Nanobody variants against subunit C of molybdenum-containing formylmethanofuran dehydrogenase 1

A phenylalanine on a helical stretch of the target offers its aromatic ring to the CDR3 loop of a nanobody. The target is subunit C of molybdenum-containing formylmethanofuran dehydrogenase 1, and the binder is a VHH of 119 residues. All the structures and binding effects described here come from prediction, and none from laboratory measurement.

Target sequence: MAEKKITLNMITCRTIQQGVGMEAGKTSQKYFDACTIMHMHPDDMKRLGVWKNTNVRVTSSAGSVIVKAVETREDLVPGLAHIPMGPWANRIVPAYTFSTGEPCFKGFPVDVEVAANERIMGAVEVLQDACGLLRK

Starting binder sequence: ELQLVESGGGLVQAGGSLTVSCAASGFTLSDDTMGWSRQAPGKERELVAAILPGNVTGYADTVKGRFTISRDNAKNTLYLQMNSLKPEDTAMYYCAKLNLEPPRRNAYWGQGTQVTVSG

A model of the two together, with the target as the first chain:
């Protein structure tokens, strides 16, 4: 039986795809598509019972975000997940894991569950959500 | 040293257009995530537009298609072009520098410029 929720160790790093989107000066959609994904190992996707390109809710001690699960085998072992650096990843990075000047943050635990009918927040929405937390 | 100074607010009729500006000093705004927020009397502050490094833009649903955020790097100035204005757009408009990276997620705001839409 597929698990309703699994715990993974998440990292966040700058990706080549988001760099190309930013430098091309093309639509905000290209940047959005590059940053609103979570790379998962196929074994972890099987555990959760999720197909590629299905939305998942990713929850840490700092909050939750909806992103699209993307299958990858490159440089990822079972139990490890990656969301590209940007507003969506930053929404859930706990303060205790931050190291300044690094291209990647230290890994931290996240719970992942299927959220097929949940929408992914736009850039303004996720920024507003994050700023609201800081103002409180 | 860091300063954000908004200007260009005023009274405008419904359906009209207005551009507000934000002069930045003490940092290079092209390298940062910048935004425009607004606060109407009795309402919570709302982020309505944002521009990220690489000039990636985003808008709140309430202003999408009517507002355009942009910046002029040579003048270190952020802009918000507001078209098809409605009375509901009446608010104090704040330029914001947004820091989203831990350990502190915070925003620095200017003093604001008042936009009043009548009719």
């Amino acid at each position: 039986m597929a698990e309703k929720k699994i715990t993974l160790n998440m990292i966040t790093c700058r990706t080549i795809q988001q760099g190309v989107g930013m430098e091309a000066g093309k639509t905000s959609q290209k940047y959005f598509d590059a940053c609103t994904i979570m790379h998962m190992h196929p074994d972890d996707m099987k555990r959760l019972g999720v197909w590629k390109n299905t939305n998942v809710r990713v929850t840490s001690s700092a909050g939750s975000v909806i992103v699209k699960a993307v299958e990858t085998r490159e440089d990822l072992v079972p139990g490890l997940a990656h969301i590209p650096m940007g507003p969506w990843a930053n929404r859930i990075v706990p303060a205790y894991t931050f190291s300044t000047g690094e291209p990647c943050f230290k890994g931290f635990p996240v719970d992942v569950e299927v959220a097929a009918n949940e929408r992914i927040m736009g850039a303004v929405e996720v920024l507003q959500d994050a700023c609201g937390l800081l103002r409180k | 040293e860091l300063q954000l100074v908004e200007s260009g607010g005023g009274l405008v009729q419904a359906g009209g257009s207005l551009t507000v500006s934000c002069a930045a000093s003490g940092f290079t705004l092209s390298d940062d995530t910048m935004g425009w927020s607004r606060q109407a009397p009795g309402k919570e502050r709302e982020l309505v537009a944002a521009i990220l490094p690489g000039n990636v833009t985003g808008y709140a649903d309430t202003v999408k298609g009517r507002f355009t955020i942009s910046r002029d790097n040579a003048k270190n100035t952020l802009y918000l072009q507001m078209n098809s204005l409605k009375p509901e757009d009446t608010a104090m408009y704040y330029c914001a520098k947004l820091n989203l990276e831990p350990p502190r997620r915070n925003a620095y705001w200017g003093q604001g410029t008042q936009v009043t839409v009548s009719g």

Numbering runs sequentially along each chain and follows no antibody scheme. The phenylalanine is target F98, and in the starting complex binder E101 and P102 lie against it, while binder R105 hydrogen-bonds to the target backbone nearby. Binder T33, L47, L98 and L100 gather around L127 on a target helix. In CDR2, L52 and V56 meet target Y31, and T57 hydrogen-bonds to target S28. Each design is made from, and compared with, the best one so far, which I call the parent sequence.

Per the model, V56Y in CDR2 probably leaves recognition of the target intact. The valine rests against target S28 and Y31. The tyrosine keeps Y31, trades S28 for target Q18 and T27, and hydrogen-bonds to the backbone of target V20. This wider reach brings no evident advantage, and V56 stays.

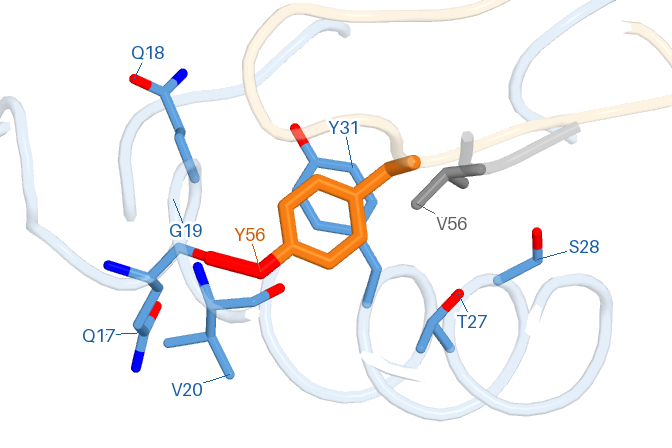
Binder V56Y, with the old side chain in gray, the new one in orange, and target residues including Q18, V20, T27, S28 and Y31 in blue. Only one of the repeated predictions is pictured each time, with dashes for its possible hydrogen bonds; a bond that most other predictions lack is treated as absent in the text.

Relative to the parent sequence, E101R in CDR3 is predicted to weaken the interaction. The glutamate lies against target F98, whereas the arginine variant cannot be placed with confidence. Reversing the charge may be the trouble, but there are no reliable new contacts to check that against.

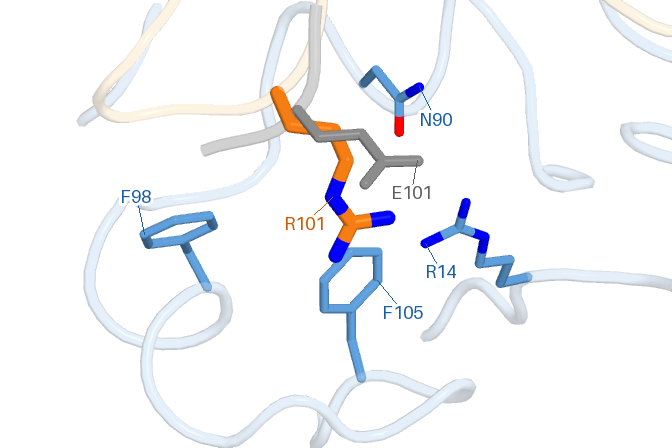
Binder E101R with target R14, N90, F98 and F105.

With P102L in CDR3, computed binding comes out weaker than for the parent sequence. The proline ring nestles among target V93, A95 and F98, and the leucine variant has no dependable binding geometry. Leucine is also hydrophobic, so I suspect that the ring's compact shape, or its restraint on the backbone, is what matters.

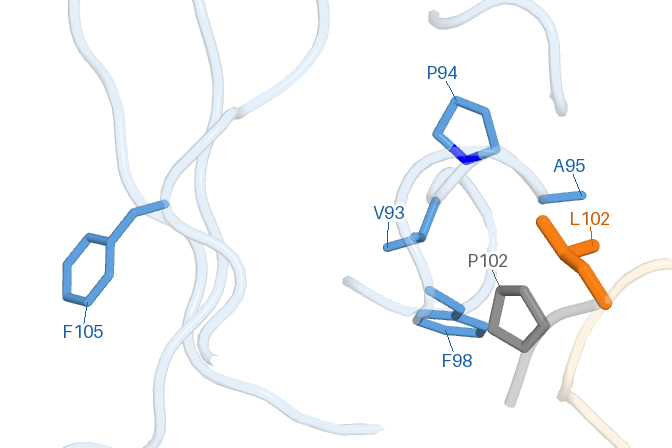
Binder P102L with target V93, P94, A95 and F98.

There is reason to expect that E101Y makes binding neither stronger nor weaker. The tyrosine keeps the glutamate's contact with target F98 and also reaches target N90. A negative charge therefore seems unnecessary here, even though arginine fares poorly. The parent sequence keeps E101.

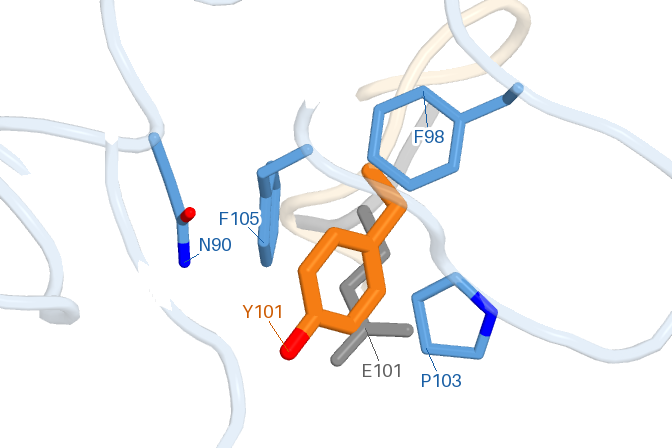
Binder E101Y with target N90, F98, P103 and F105.

Assessed with V56I and P102I together, the binder is predicted to underperform the parent sequence. In the parent, V56 touches target S28 and Y31 and P102 touches target V93, A95 and F98, but the variant's placement is uncertain. Losing the proline is a plausible cause, given P102L, although this design cannot separate the two substitutions.

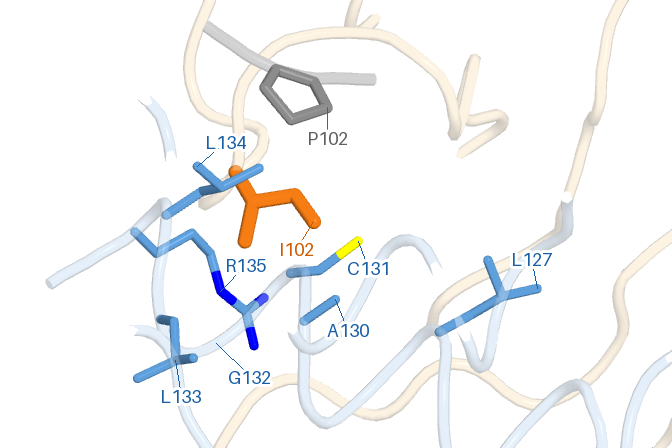
Binder P102I, with the variant laid onto the earlier design's pose and target L127, A130, C131 and L134 among the residues drawn.

The model suggests that R105W in CDR3 probably impairs recognition. The arginine donates hydrogen bonds to the backbone of target N90 and V93, and with tryptophan no convincing complex emerges. A rigid indole presumably cannot address those carbonyls as a guanidinium on a flexible chain can.

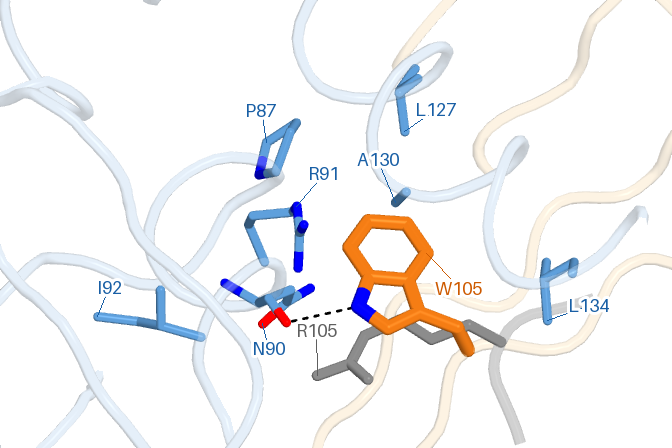
Binder R105W with target P87, N90, R91, L127 and A130.

Compared with the parent sequence, G54F in CDR2 leaves the modelled interaction about as strong. The glycine only grazes target M22, while the phenylalanine lies against target G19 and Y31, and the binder shifts. Binder L52 picks up target W88 and A123, and binder L100 picks up target A130. In exchange, binder T57 loses its hydrogen bonds to target S28 and binder E101 leaves target F98. Gains and losses appear to cancel, and G54 stays.

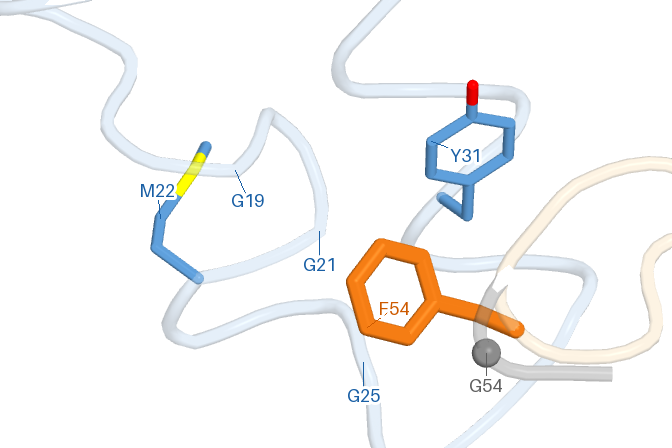
Binder G54F with target G19, M22 and Y31.

With P102A, predicted binding falls below that of the parent sequence. The proline's fit against target V93, A95 and F98 gives way to a complex too uncertain to interpret. Since a small side chain does poorly too, excess bulk alone is unlikely to explain the sensitivity of this position.

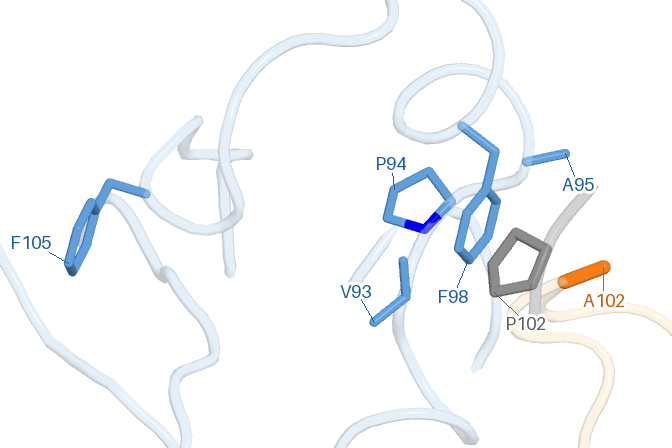
Binder P102A with target V93, P94, A95 and F98.

We can expect A107M in CDR3 to make binding stronger. The alanine has no consistent contact with the target, but the methionine reaches target C131, on the helix that carries L127. A long, flexible, nonpolar side chain plausibly suits this cysteine by covering surface that alanine cannot reach. Elsewhere, binder R105 gains a hydrogen bond to target N90, and binder P102 loses touch with target V93. This design becomes the parent sequence.

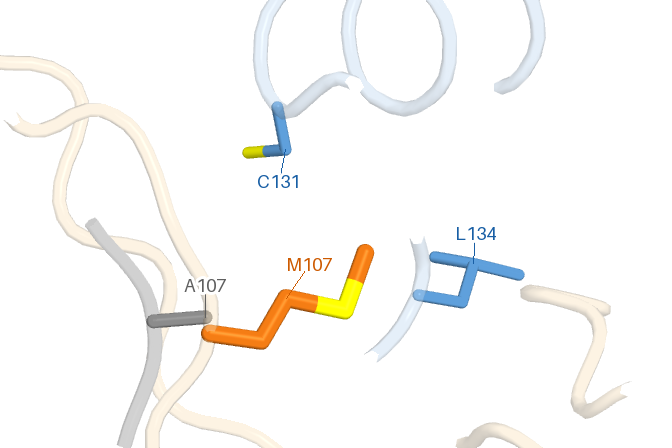
Binder A107M with target C131 and L134.

Assessed with R105M, the binder falls far short of the parent sequence in the prediction. The arginine here bonds to the backbone of target N90 and V93, has its added bond to N90, and leans on target A130. The methionine variant finds no trustworthy position. Methionine offers length but no side-chain donor, so together with R105W this points to the guanidinium as the important part.

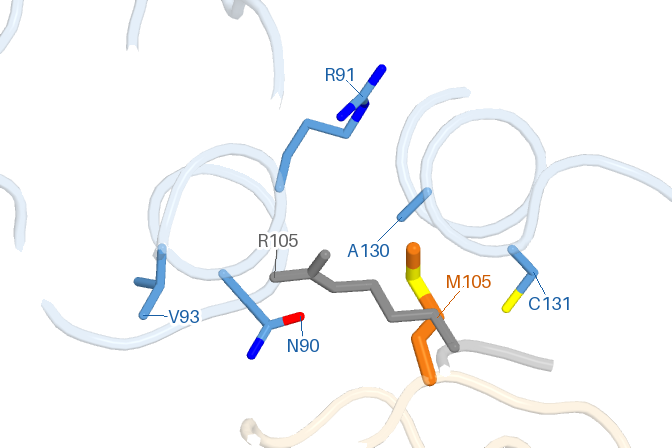
Binder R105M, laid onto the earlier design's pose, with target N90, R91, V93 and A130.

Per the model, P102N probably impairs recognition severely. The proline in this parent rests on target A95 and F98, and the asparagine variant cannot be reliably positioned. A polar amide is probably a poor partner for that nonpolar patch, and, like the other replacements, it frees a backbone that proline restrains.

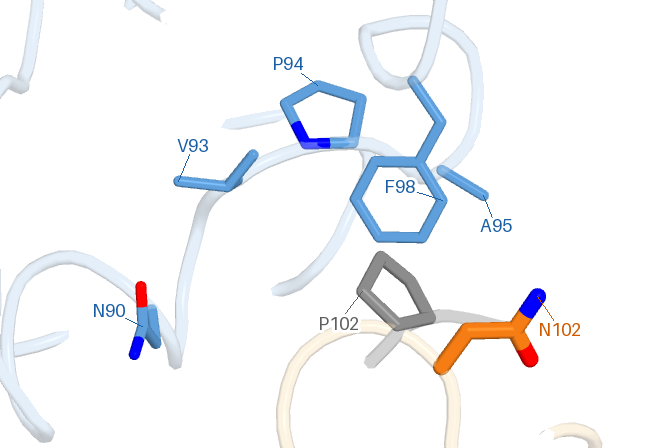
Binder P102N with target N90, V93, A95 and F98.

Relative to the parent sequence, L52I with G54N in CDR2 makes the computed interaction weaker. The leucine spans target Y31 and P87, but the isoleucine holds only Y31. The asparagine settles against target M22, where glycine merely brushes M22 and G25, and binder R105 loses its added bond to target N90. The lost contacts may outweigh the new one, though neither substitution can be blamed individually.

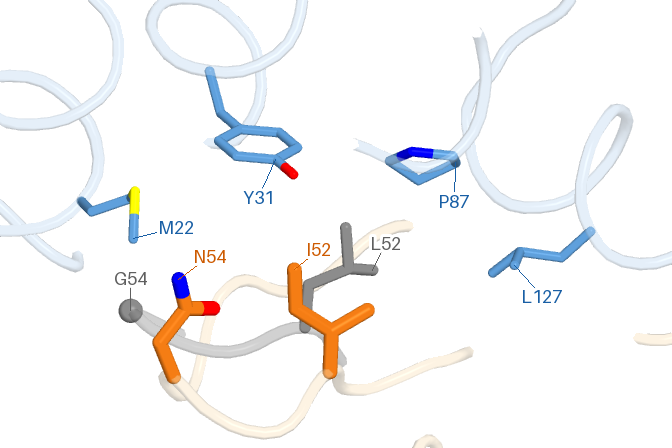
Binder L52I and G54N with target M22, Y31, P87 and L127.

With V56Y, now alongside M107, modelled binding comes out about equal to that of the parent sequence. The valine contacts target S28 and Y31, the tyrosine only Y31, and binder P102 regains target V93. Either side chain seems adequate against the target's aromatic ring, and V56 is retained.

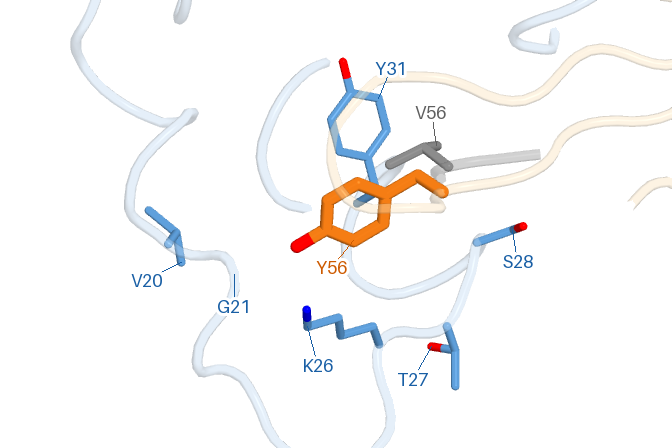
Binder V56Y with target V20, K26, T27, S28 and Y31.

There is reason to expect that G58V in CDR2 and N106G in CDR3 together strengthen binding. Glycine 58 hardly reaches target V124, whereas the valine sits against both A123 and V124, a natural match for a small aliphatic patch on a helix. Binder position 106 only skims target C131, before and after. Binder T57 loses its backbone hydrogen bond to target S28, and binder R105 its added bond to target N90. The new packing could explain the gain, but a change in loop flexibility at 106 could also contribute. Both substitutions enter the parent sequence.

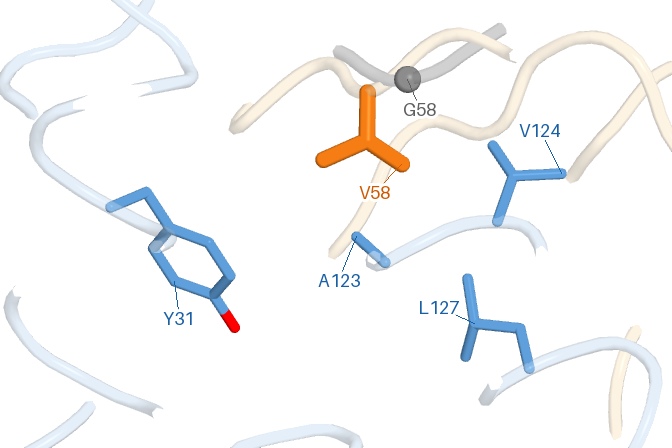
Binder G58V with target Y31, A123, V124 and L127.

Assessed with N99V in CDR3, the binder is predicted to perform like the parent sequence. Asparagine and valine alike make only glancing contact with target C131, so the change in polarity probably has little to act on. N99 stays.

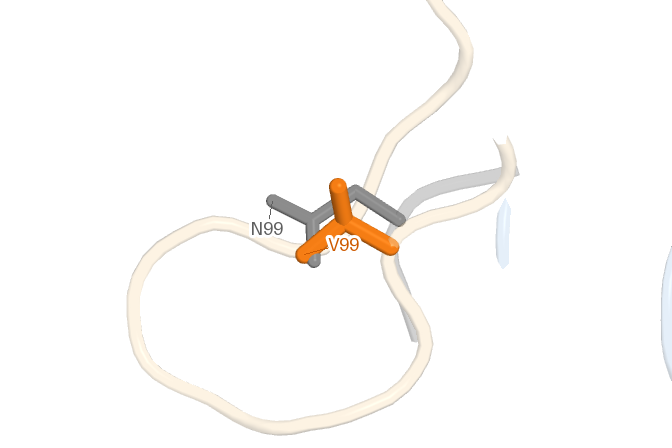
Binder N99V, with no target residue close enough to be drawn.

According to the model, M107H probably impairs recognition. The methionine lies against target C131 and L133, while the histidine hydrogen-bonds to the C131 backbone and touches target G132 and L133. Binder L47 and L98 gain target L133 and binder E44 gains target K136, but L98 comes off target L127. My reading is that these additions do not repay the nonpolar packing lost on the helix. M107 stays.

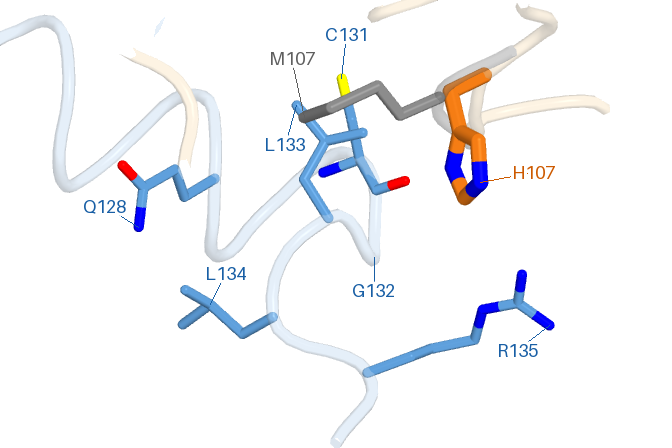
Binder M107H with target Q128, C131, G132, L133 and L134.

Relative to the parent sequence, P103G in CDR3 makes the predicted interaction stronger. Neither residue does more than graze target A95, and the changes appear in the neighbours. The backbone of binder L100 gains a hydrogen bond to target N90, and binder R105 recovers its added bond to the same residue, while binder P102 gives up target P94 and A95. Glycine may let the loop relax toward N90. This design becomes the parent sequence.

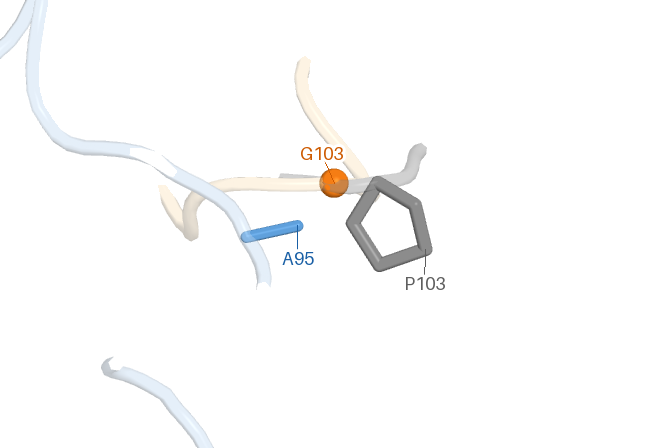
Binder P103G with target A95.

With P102V, computed binding comes out weaker than for the parent sequence. The proline contacts target V93 and F98, but the valine meets target A62 and A95. The recently gained bonds from binder L100 and R105 to target N90 disappear. R105 also trades the backbone of target V93 for that of target R91, and lies against that arginine with like charges close together. This suggests that P102 helps to position its neighbours, and the proline is kept.

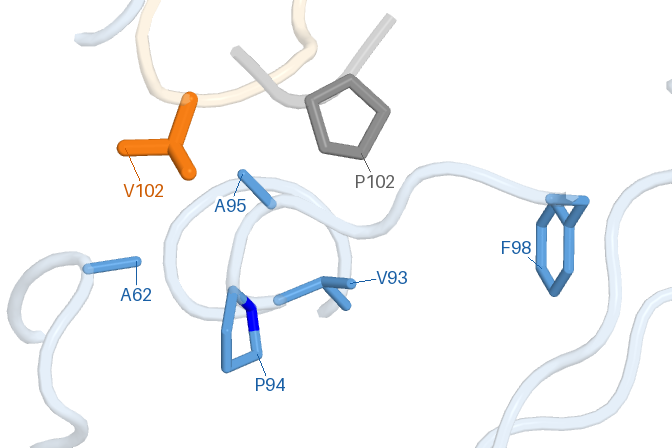
Binder P102V with target A62, V93, A95 and F98.

The best design overall carries G58V, P103G, N106G and A107M. It is predicted to bind far better than the starting sequence, and its interface is modelled with confidence.

Final binder sequence: ELQLVESGGGLVQAGGSLTVSCAASGFTLSDDTMGWSRQAPGKERELVAAILPGNVTVYADTVKGRFTISRDNAKNTLYLQMNSLKPEDTAMYYCAKLNLEPGRRGMYWGQGTQVTVSG

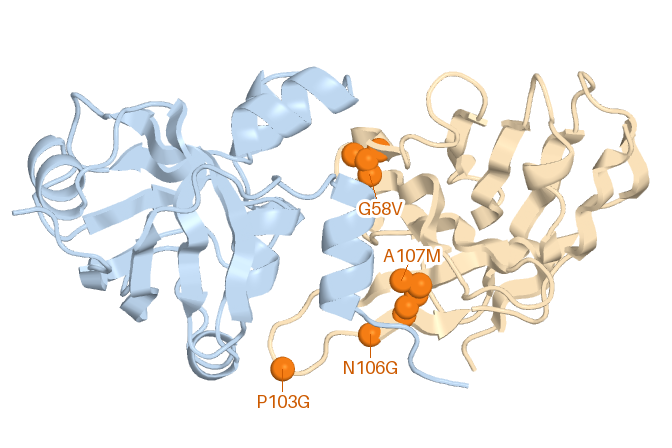
The whole final complex, with the target in pale blue, the binder in pale orange, and the side chains that differ from the start as orange spheres.

The predictions favor a binder that covers the target helix from A123 to C131 with nonpolar side chains. Binder V58 meets target A123 and V124, framework L47 meets V124 and Q128, binder L98 and L100 share L127, and binder M107 reaches C131, with framework W109 on target L134 just beyond. At 107, methionine does better than either the short alanine or the polar histidine. In CDR2, L52 and V56 cover target Y31 and P53 rests on target I16. Aromatic side chains at binder 54 or 56 add nothing evident, and L52I paired with G54N is disfavored.

Around target N90, V93 and F98, the predictions favor proline at binder 102 for packing and arginine at 105 for hydrogen bonding, and every replacement tried at either position does worse. Glycine is preferred to proline at 103, apparently because it lets the loop bond to target N90. Binder 101 accepts glutamate or tyrosine against target F98, but arginine is best avoided there. Extra contacts are not enough in themselves: the favored designs add nonpolar cover on the helix while keeping binder P102 and R105 engaged.